The target is peptidoglycan-associated protein, with the sequence: MGETKIPSETIGTAAGIGETISEGRTSDPMHPIYFDFDRFNIRDDMKPVMEDNALFLLNYPEFRIEIQGNCDERGTNEYNLALGERRAKAAKAYLVNLGVNPDRIDTVSFGEERPLAPEHNEEAWAKNRRDDFVIIK

The starting binder is a nanobody of 117 residues: QVQLQESGGGLVQPGGSLRLSCAASGFTSNNAIMRWYRQAPGEEREFVAFITVVNGNTNYADSVKGRFTISRDNGKNTLYLQMNSLKPEDTAVYFCVARRRRGPESWGQGTQVTVSS

Computed backbone of the complex, before any changes:
């Protein structure tokens, strides 16, 4: 093991991408985004995260992703299934506007049915109001 | 550290053209997005256009589509905004903005564009 790697190629190396979780259920090196209650717009503080996700996808054109929309428990299952879908689609639209090919992006909603945190308080609900970005092959 | 310097603003008649320039320094990566924003007096900042450095993808606000063109000169590390068919509604301070992946957003000082008869 004495081989020297050329530093400029580390940006383009795909080894290990998608094999671990960065946060929530999102594949490393992508990051999840979070939403305010009953909203599906991309918060201003999440826009840098979306830009980071888009720039990753643009540099690694071989990967496809699934955006998984999630909600906290408040509201009906049917309402939250629709809200999760809107959250996932808002994130997809954002990535497409930044130049990611829409064919690389699937969306799905889990509504309130896959909480990261099951507790009934604002700390847990904030974690559950999210989109995850999962790398698929 | 990214530093941005805009130029090319000025006074122009309706229907006229201007070309804004933004000289960027401190850029060492092709993993970035560059943008133009504008802000009219008393209004919030408005997105105008962006270009992604890695593949040259562009997008425009609906209000400027077909009239404005964003471009970049790789050799000079300069961002441009060609503004044609200018309207009084385009009057604003125009800002060059750049962000590298996982880096902070950098803003220029702005250049005034005034469209008036």
């Amino acid at each position: 093991m004495g081989e020297t790697k050329i530093p400029s190629e580390t940006i383009g190396t795909a080894a290990g991408i998608g094999e671990t979780i960065s946060e929530g259920r999102t594949s490393d090196p992508m990051h999840p985004i979070y939403f305010d209650f009953d909203r599906f717009n991309i918060r201003d503080d999440m826009k840098p995260v979306m830009e980071d996700n888009a720039l990753f996808l643009l540099n690694y054109p071989e990967f496809r992703i699934e955006i998984q929309g999630n909600c906290d428990e408040r509201g009906t299952n049917e309402y939250n299934l629709a809200l999760g879908e809107r959250r996932a689609k808002a994130a997809k639209a954002y990535l497409v506007n930044l130049g990611v090919n829409p064919d690389r992006i699937d969306t799905v909603s889990f509504g309130e049915e896959r909480p990261l945190a099951p507790e009934h308080n604002e700390e847990a609900w904030a974690k559950n109001r999210r989109d995850d970005f999962v790398i698929i092959k | 550290q990214v530093q941005l310097q805009e130029s090319g603003g000025g006074l122009v008649q309706p229907g006229g053209s201007l070309r804004l320039s933004c000289a960027a320094s401190g850029f060492t990566s092709n993993n970035a997005i560059m943008r133009w924003y504008r802000q009219a007096p008393g209004e919030e900042r408005e997105f105008v256009a962006f270009i992604t450095v890695v593949n040259g993808n562009t997008n425009y606000a609906d209000s400027v589509k077909g009239r404005f063109t964003i471009s970049r000169d790789n050799g000079k590390n300069t961002l441009y905004l060609q503004m044609n068919s200018l309207k009084p509604e385009d009057t604003a301070v125009y800002f060059c903005v750049a962000r590298r992946r996982r880096g902070p957003e950098s803003w220029g000082q702005g250049t005034q564009v005034t469209v008036s008869s």

The site is largely helical and has two chemical characters. Target Glu51 and Asp52 form an acidic patch, met by arginines from the nanobody's CDR1 and CDR3 loops. Target Leu55, Leu58 and Leu98 form a hydrophobic surface, met mainly by CDR1 and CDR2. Residues are numbered sequentially along each chain, not by an antibody scheme. All structures and changes in binding here come from computation, not experiment. Each mutant is compared with its parent, the best design so far.

The first mutant changes binder phenylalanine 50 to tyrosine. The original ring rests against target Asn97 and Leu98. Predicted affinity decreases sharply. The model finds no reliable pose, so contacts cannot explain the loss, although the added hydroxyl may be poorly accommodated beside a leucine.

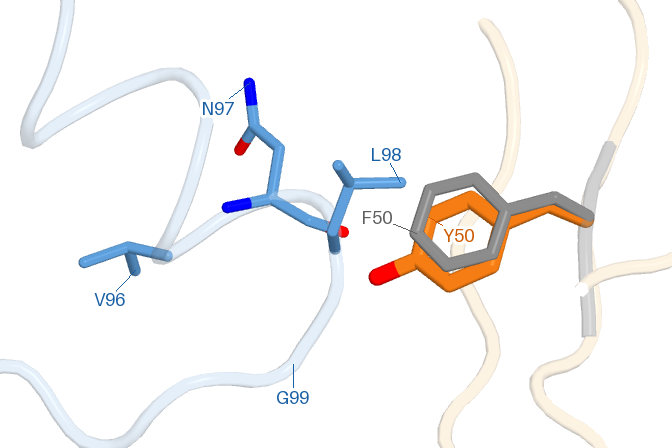
Phenylalanine 50 (gray) to tyrosine (orange), overlaid on the parent's pose, with target Val96, Asn97, Leu98 and Gly99 in blue. Here and below, any dashes link polar atoms that lie close in one sampled model; the text goes by what most predictions agree on, which may be fewer bonds.

A double mutant changes binder asparagine 57 to histidine and arginine 102 to glycine. Asn57 lies against target Gly99, and the backbone of Arg102 hydrogen-bonds to target Asp52. This mutant ranks far higher and becomes the parent. His57 hydrogen-bonds to the backbone of target Asn97 and covers Leu98 as well as Gly99. Binder Gly102 keeps the backbone bond, which needs no side chain, while binder Phe50 loses contact with target Asn97. A ring that both packs and hydrogen-bonds plausibly helps, but the effects of the two substitutions cannot be separated.

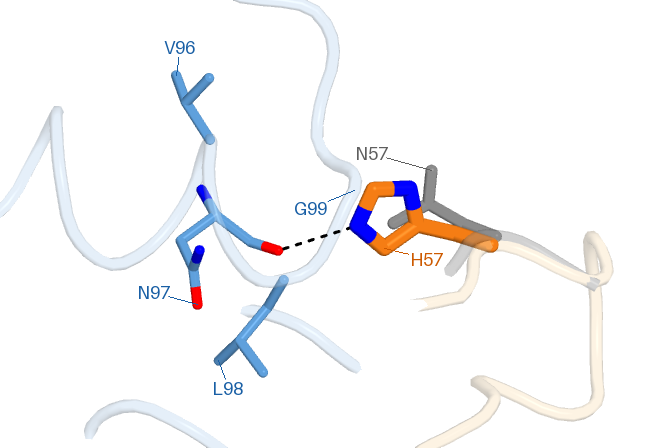
Asparagine 57 to histidine, beside target Val96, Asn97, Leu98 and Gly99.

Binder histidine 57 to glutamate is next combined with arginine 100 to leucine. His57 makes the contacts just described, whereas Arg100 only grazes target Asp52. The pair is predicted to diminish binding greatly, and no dependable complex emerges. Glutamate cannot donate a hydrogen bond to a backbone carbonyl, which may matter, as may the loss of positive charge near the acidic patch.

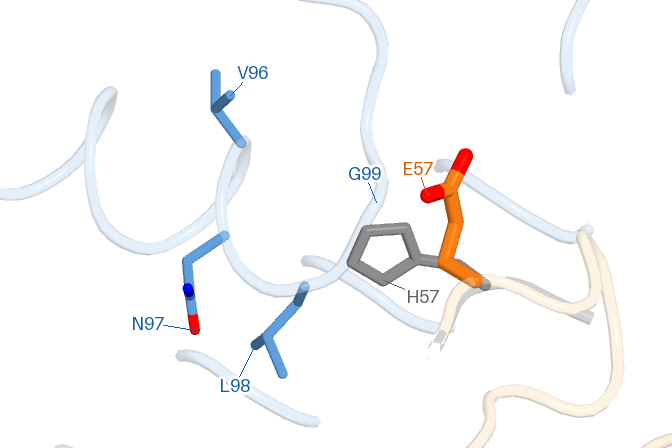
Histidine 57 to glutamate, overlaid on the parent's pose, with target Asn97, Leu98 and Gly99.

In CDR1, isoleucine 33 is changed to threonine. The isoleucine lightly touches target Glu51, Leu55 and Leu98. The mutant ranks lower. Thr33 hydrogen-bonds to target Glu51 and packs against it and Leu55, and binder Asn31 gains a hydrogen bond to target Asn59, but binder Arg101 loses its packing with target Phe56. The new polar bonds may fail to repay the cost of removing water from the groups involved.

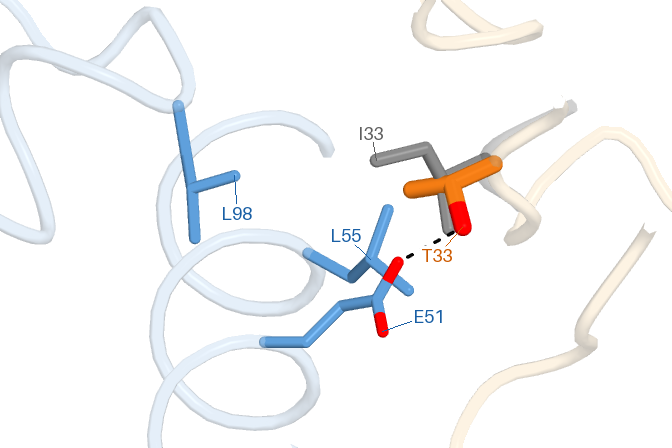
Isoleucine 33 to threonine, among target Glu51, Leu55 and Leu98.

Another mutant pairs binder threonine 52 to tyrosine with arginine 100 to isoleucine. Thr52 sits against target Leu58, and Arg100 is at the fringe of target Asp52. By the model, this design is much less likely to bind, and its placement is uncertain. A rigid aromatic ring may crowd the leucine surface, though either substitution could be responsible.

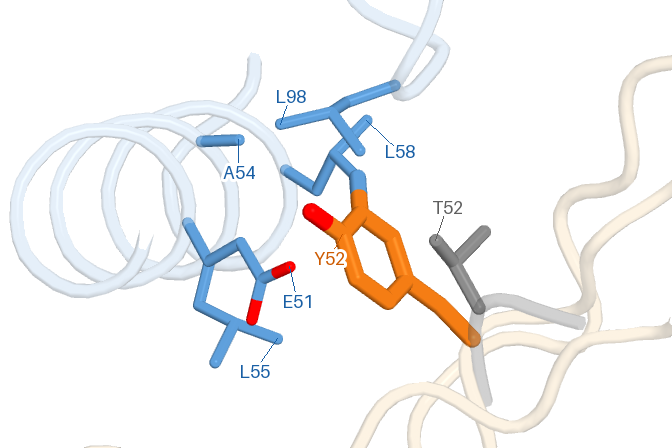
Threonine 52 to tyrosine, with target Glu51, Ala54, Leu55, Leu58 and Leu98.

Binder phenylalanine 50 to tryptophan comes with arginine 100 to lysine. In the parent, Phe50 contacts target Leu98 and Arg100 brushes target Asp52. Predicted affinity decreases. Trp50 reaches both Asn97 and Leu98 of the target, while Lys100 only skims Asp52 and Leu55. The contacts do not explain the decline.

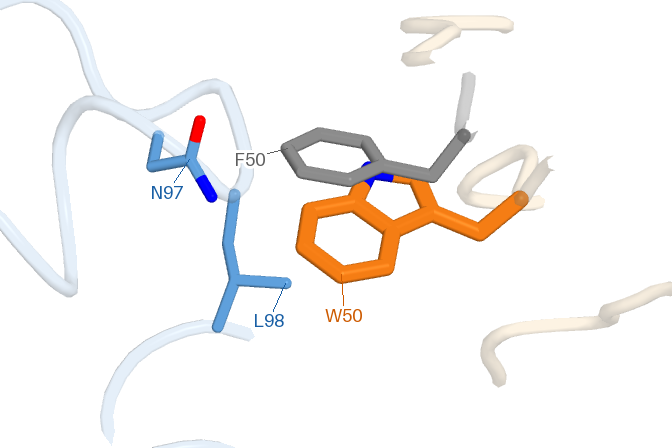
Phenylalanine 50 to tryptophan, next to target Asn97 and Leu98.

Binder histidine 57 to methionine replaces the ring that bonds to the backbone of target Asn97 and lies over Leu98 and Gly99. The mutant ranks far lower, with no trustworthy pose. Because this substitution is made alone, it suggests that a flexible hydrophobic chain cannot stand in for histidine's shape and hydrogen bonding.

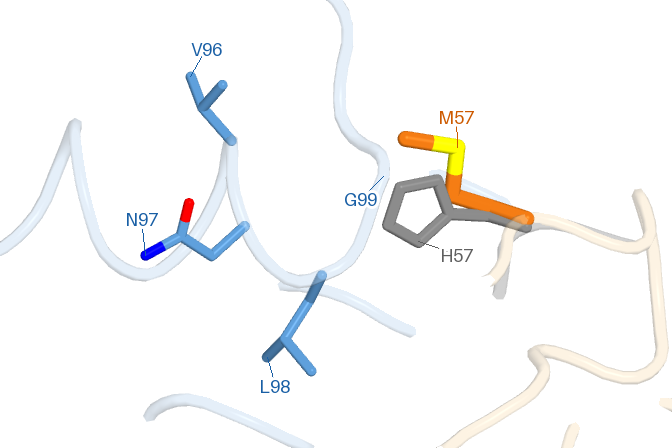
Histidine 57 to methionine, near target Val96, Asn97, Leu98 and Gly99.

Binder isoleucine 33 to asparagine alters the side chain in light contact with target Glu51, Leu55 and Leu98. Predicted affinity falls steeply, and the model cannot place the nanobody with confidence. Both polar replacements fare worse than isoleucine, so its hydrophobic character probably matters more than its sparse contacts imply.

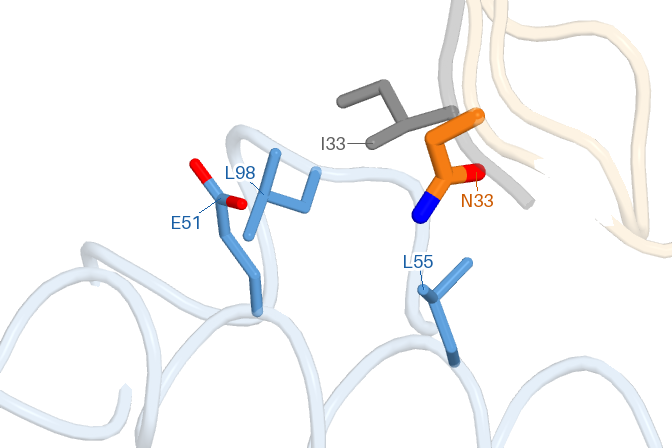
Isoleucine 33 to asparagine, overlaid on the parent's pose, with target Glu51, Leu55 and Leu98.

Two binder amides are then replaced together, asparagine 31 to phenylalanine and asparagine 55 to alanine. The former packs against target Leu55, and the latter just reaches target Leu58 and Gly99. The model judges binding much less likely. With no reliable structure, the loss cannot be traced to either the added bulk or the shortened side chain.

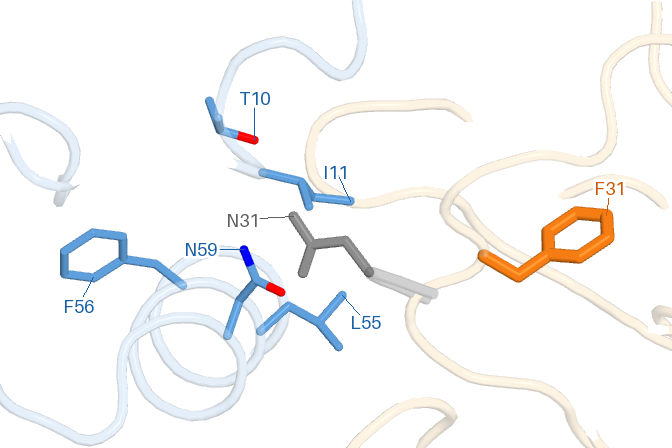
Asparagine 31 to phenylalanine, overlaid on the parent's pose, with target Leu55, Phe56 and Asn59.

In CDR3, arginine 99 is changed to glutamate. The arginine forms salt bridges with target Glu51 and Asp52, and it both packs against Pro48 and bonds to its backbone. The substitution is predicted to diminish binding severely. No convincing pose results, most likely because a carboxylate now faces the acidic patch and is repelled.

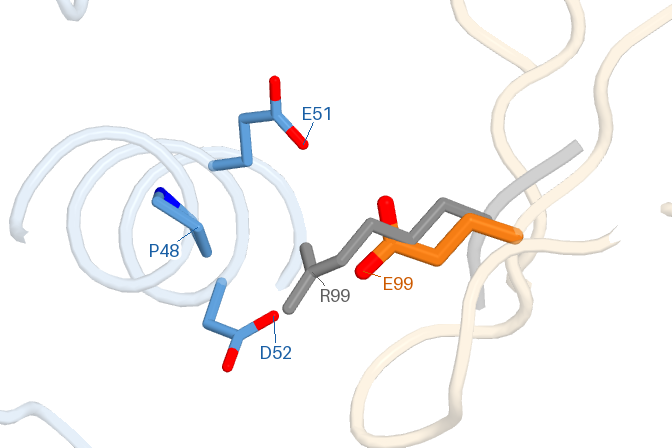
Arginine 99 to glutamate, overlaid on the parent's pose, with target Pro48, Glu51 and Asp52.

Binder asparagine 59 to tryptophan enlarges a residue that has only marginal contact with target Asn97. This design ranks far below the parent. The tryptophan's contact is just as marginal, although binder Ile33 now packs against target Glu51 and Leu55. Nothing in these contacts accounts for so large a loss.

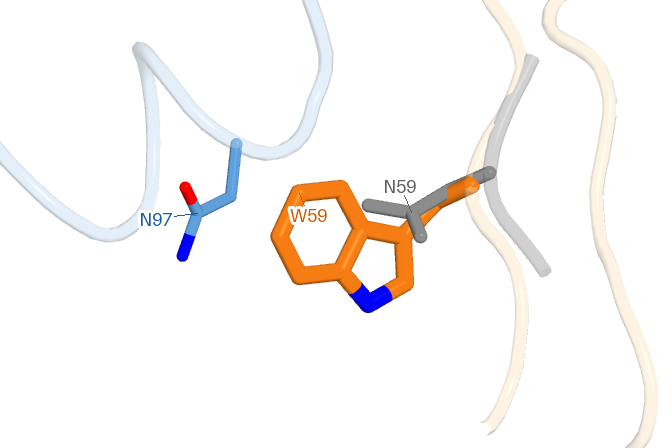
Binder asparagine 59 to tryptophan, beside target Asn97.

Binder asparagine 55, which grazes target Leu58 and Gly99, is now changed alone to phenylalanine. A large decrease in predicted affinity follows, and the binding geometry is left in doubt. This edge of the interface may not accommodate a large nonpolar ring.

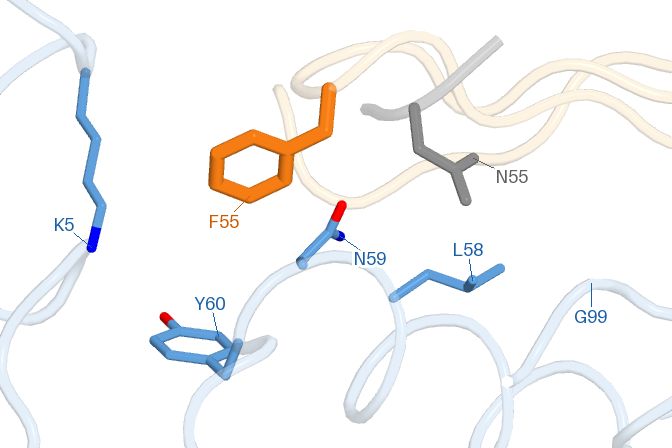
Asparagine 55 to phenylalanine, with target Leu58, Asn59, Tyr60 and Gly99.

Binder asparagine 55 to aspartate keeps the shape of the side chain near target Leu58 and Gly99 and adds a negative charge. The mutant is far less likely to bind, by the model. Asp55 retains only a faint contact with target Leu58. Taken with the phenylalanine result, this suggests a preference for a small, neutral, polar group.

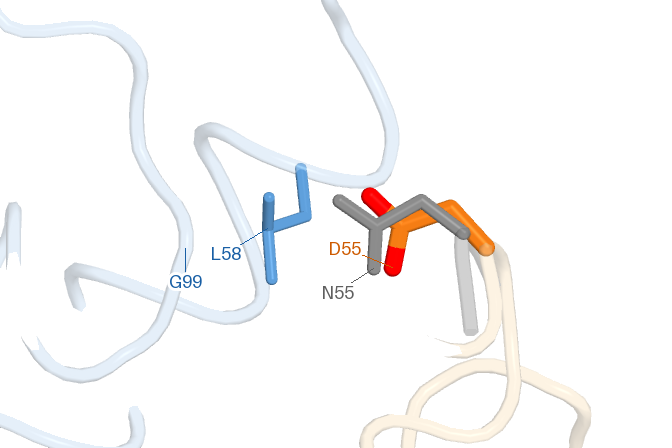
Asparagine 55 to aspartate, near target Leu58 and Gly99.

One position earlier in CDR2, valine 54 is changed to proline. The valine rests on target Leu58. Predicted affinity increases, and this mutant becomes the parent. Pro54 lies across target Leu55, Leu58 and Asn59. In addition, binder Asn31 gains a hydrogen bond to target Asn59, and binder Asn55 settles against target Leu58. Proline restricts the backbone and may hold the loop in a shape that fits the helix.

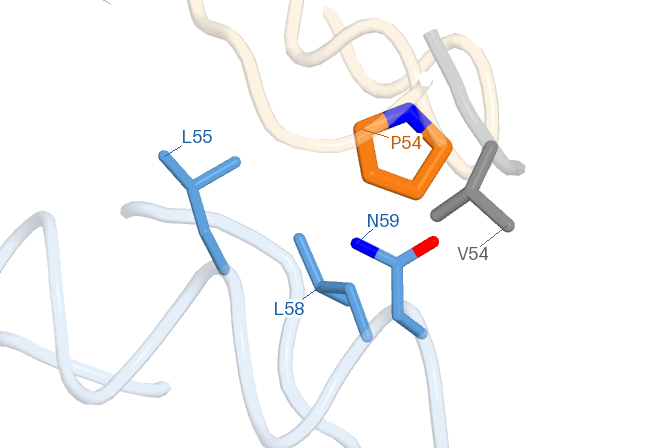
Valine 54 to proline, with target Leu55, Leu58 and Asn59.

The next mutant changes binder arginine 35 to lysine and arginine 99 to proline. Both arginines form salt bridges with target Glu51, and Arg99 also engages target Asp52 and Pro48. The design ranks much lower and has no credible pose. Proline removes a charge and lysine has a shorter reach, so either could disrupt pairing with the acidic patch.

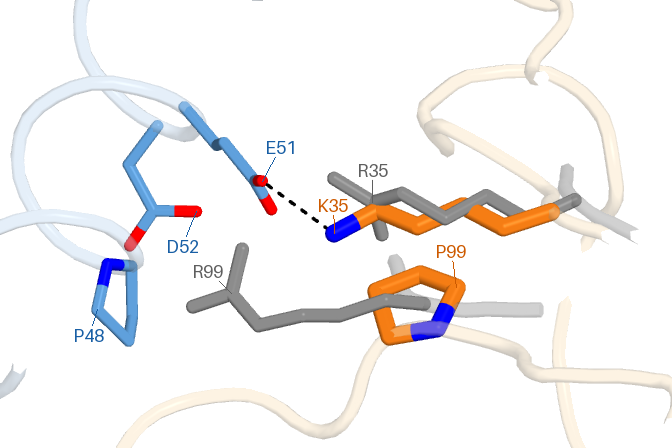
Arginine 99 to proline and arginine 35 to lysine, with target Pro48, Glu51 and Asp52.

Binder proline 54 to tryptophan is combined with arginine 101 to serine. Pro54 covers target Leu55, Leu58 and Asn59. Arg101 bonds to the backbones of target Pro29 and Asp52 and lies along Asp52, Leu55 and Phe56. Predicted affinity drops greatly, and the complex cannot be modelled reliably. Serine is probably too short to replace the arginine, and tryptophan may distort CDR2, but their shares are unknown.

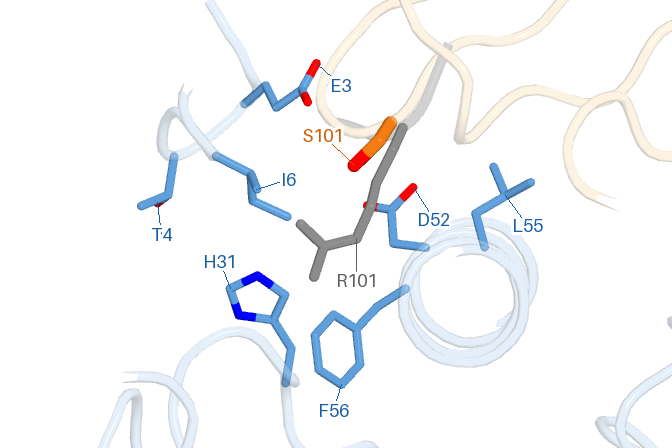
Arginine 101 to serine, overlaid on the parent's pose, with target His31, Asp52, Leu55 and Phe56.

Binder threonine 52 to methionine lengthens a side chain that packs against target Leu58. The substitution is predicted to boost binding and is kept. Met52 reaches target Leu55, Leu58 and Leu98. Its flexible, nonpolar chain can probably follow the contours of this surface in a way that a rigid tyrosine ring may not.

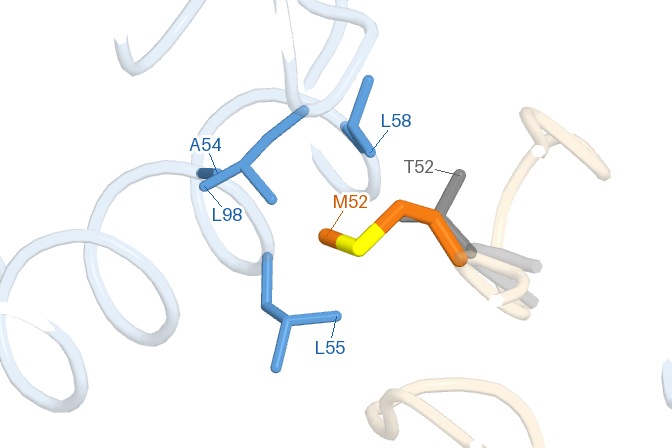
Threonine 52 to methionine, among target Ala54, Leu55, Leu58 and Leu98.

This mutant is the best design overall. It carries threonine 52 to methionine, valine 54 to proline, asparagine 57 to histidine and arginine 102 to glycine. It ranks far higher than the starting nanobody, and its interface is predicted with confidence.

Its sequence is: QVQLQESGGGLVQPGGSLRLSCAASGFTSNNAIMRWYRQAPGEEREFVAFIMVPNGHTNYADSVKGRFTISRDNGKNTLYLQMNSLKPEDTAVYFCVARRRGGPESWGQGTQVTVSS

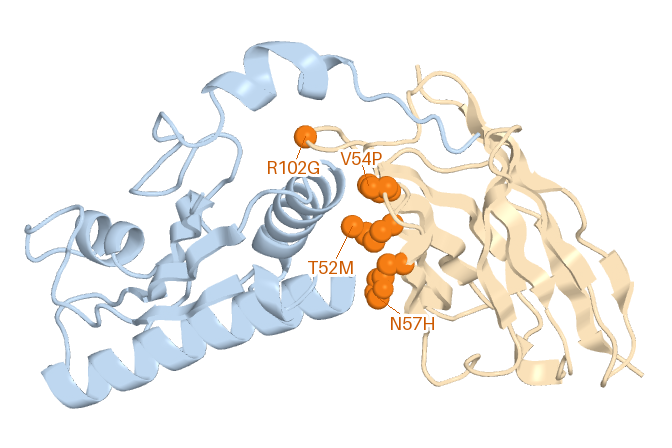
The final complex, with the target in pale blue, the binder in pale orange and the side chains that differ from the start as orange spheres.

Against this target, the predictions favor positive charge at the acidic patch and close nonpolar packing on the leucines. Binder Arg35 and Arg99 supply the salt bridges, Arg101 combines hydrogen bonds to the target backbone with packing, and glycine suffices for the backbone bond at position 102. Over target Leu55, Leu58 and Leu98, the favored binder residues are a flexible Met52 and a compact Pro54, flanked by hydrophobic Ile33 and Phe50. Binder His57 suits the backbone around target Asn97 and Gly99, and neutral asparagines remain preferred at binder positions 55 and 59.

The predictions disfavor acidic side chains at binder positions 55 and 99, polar ones at 33, tyrosine at 50, methionine at 57 and large aromatic rings at 55 or 59. Extra contacts alone do not raise predicted affinity; a side chain also appears to need the shape and polarity that suit the surface it meets.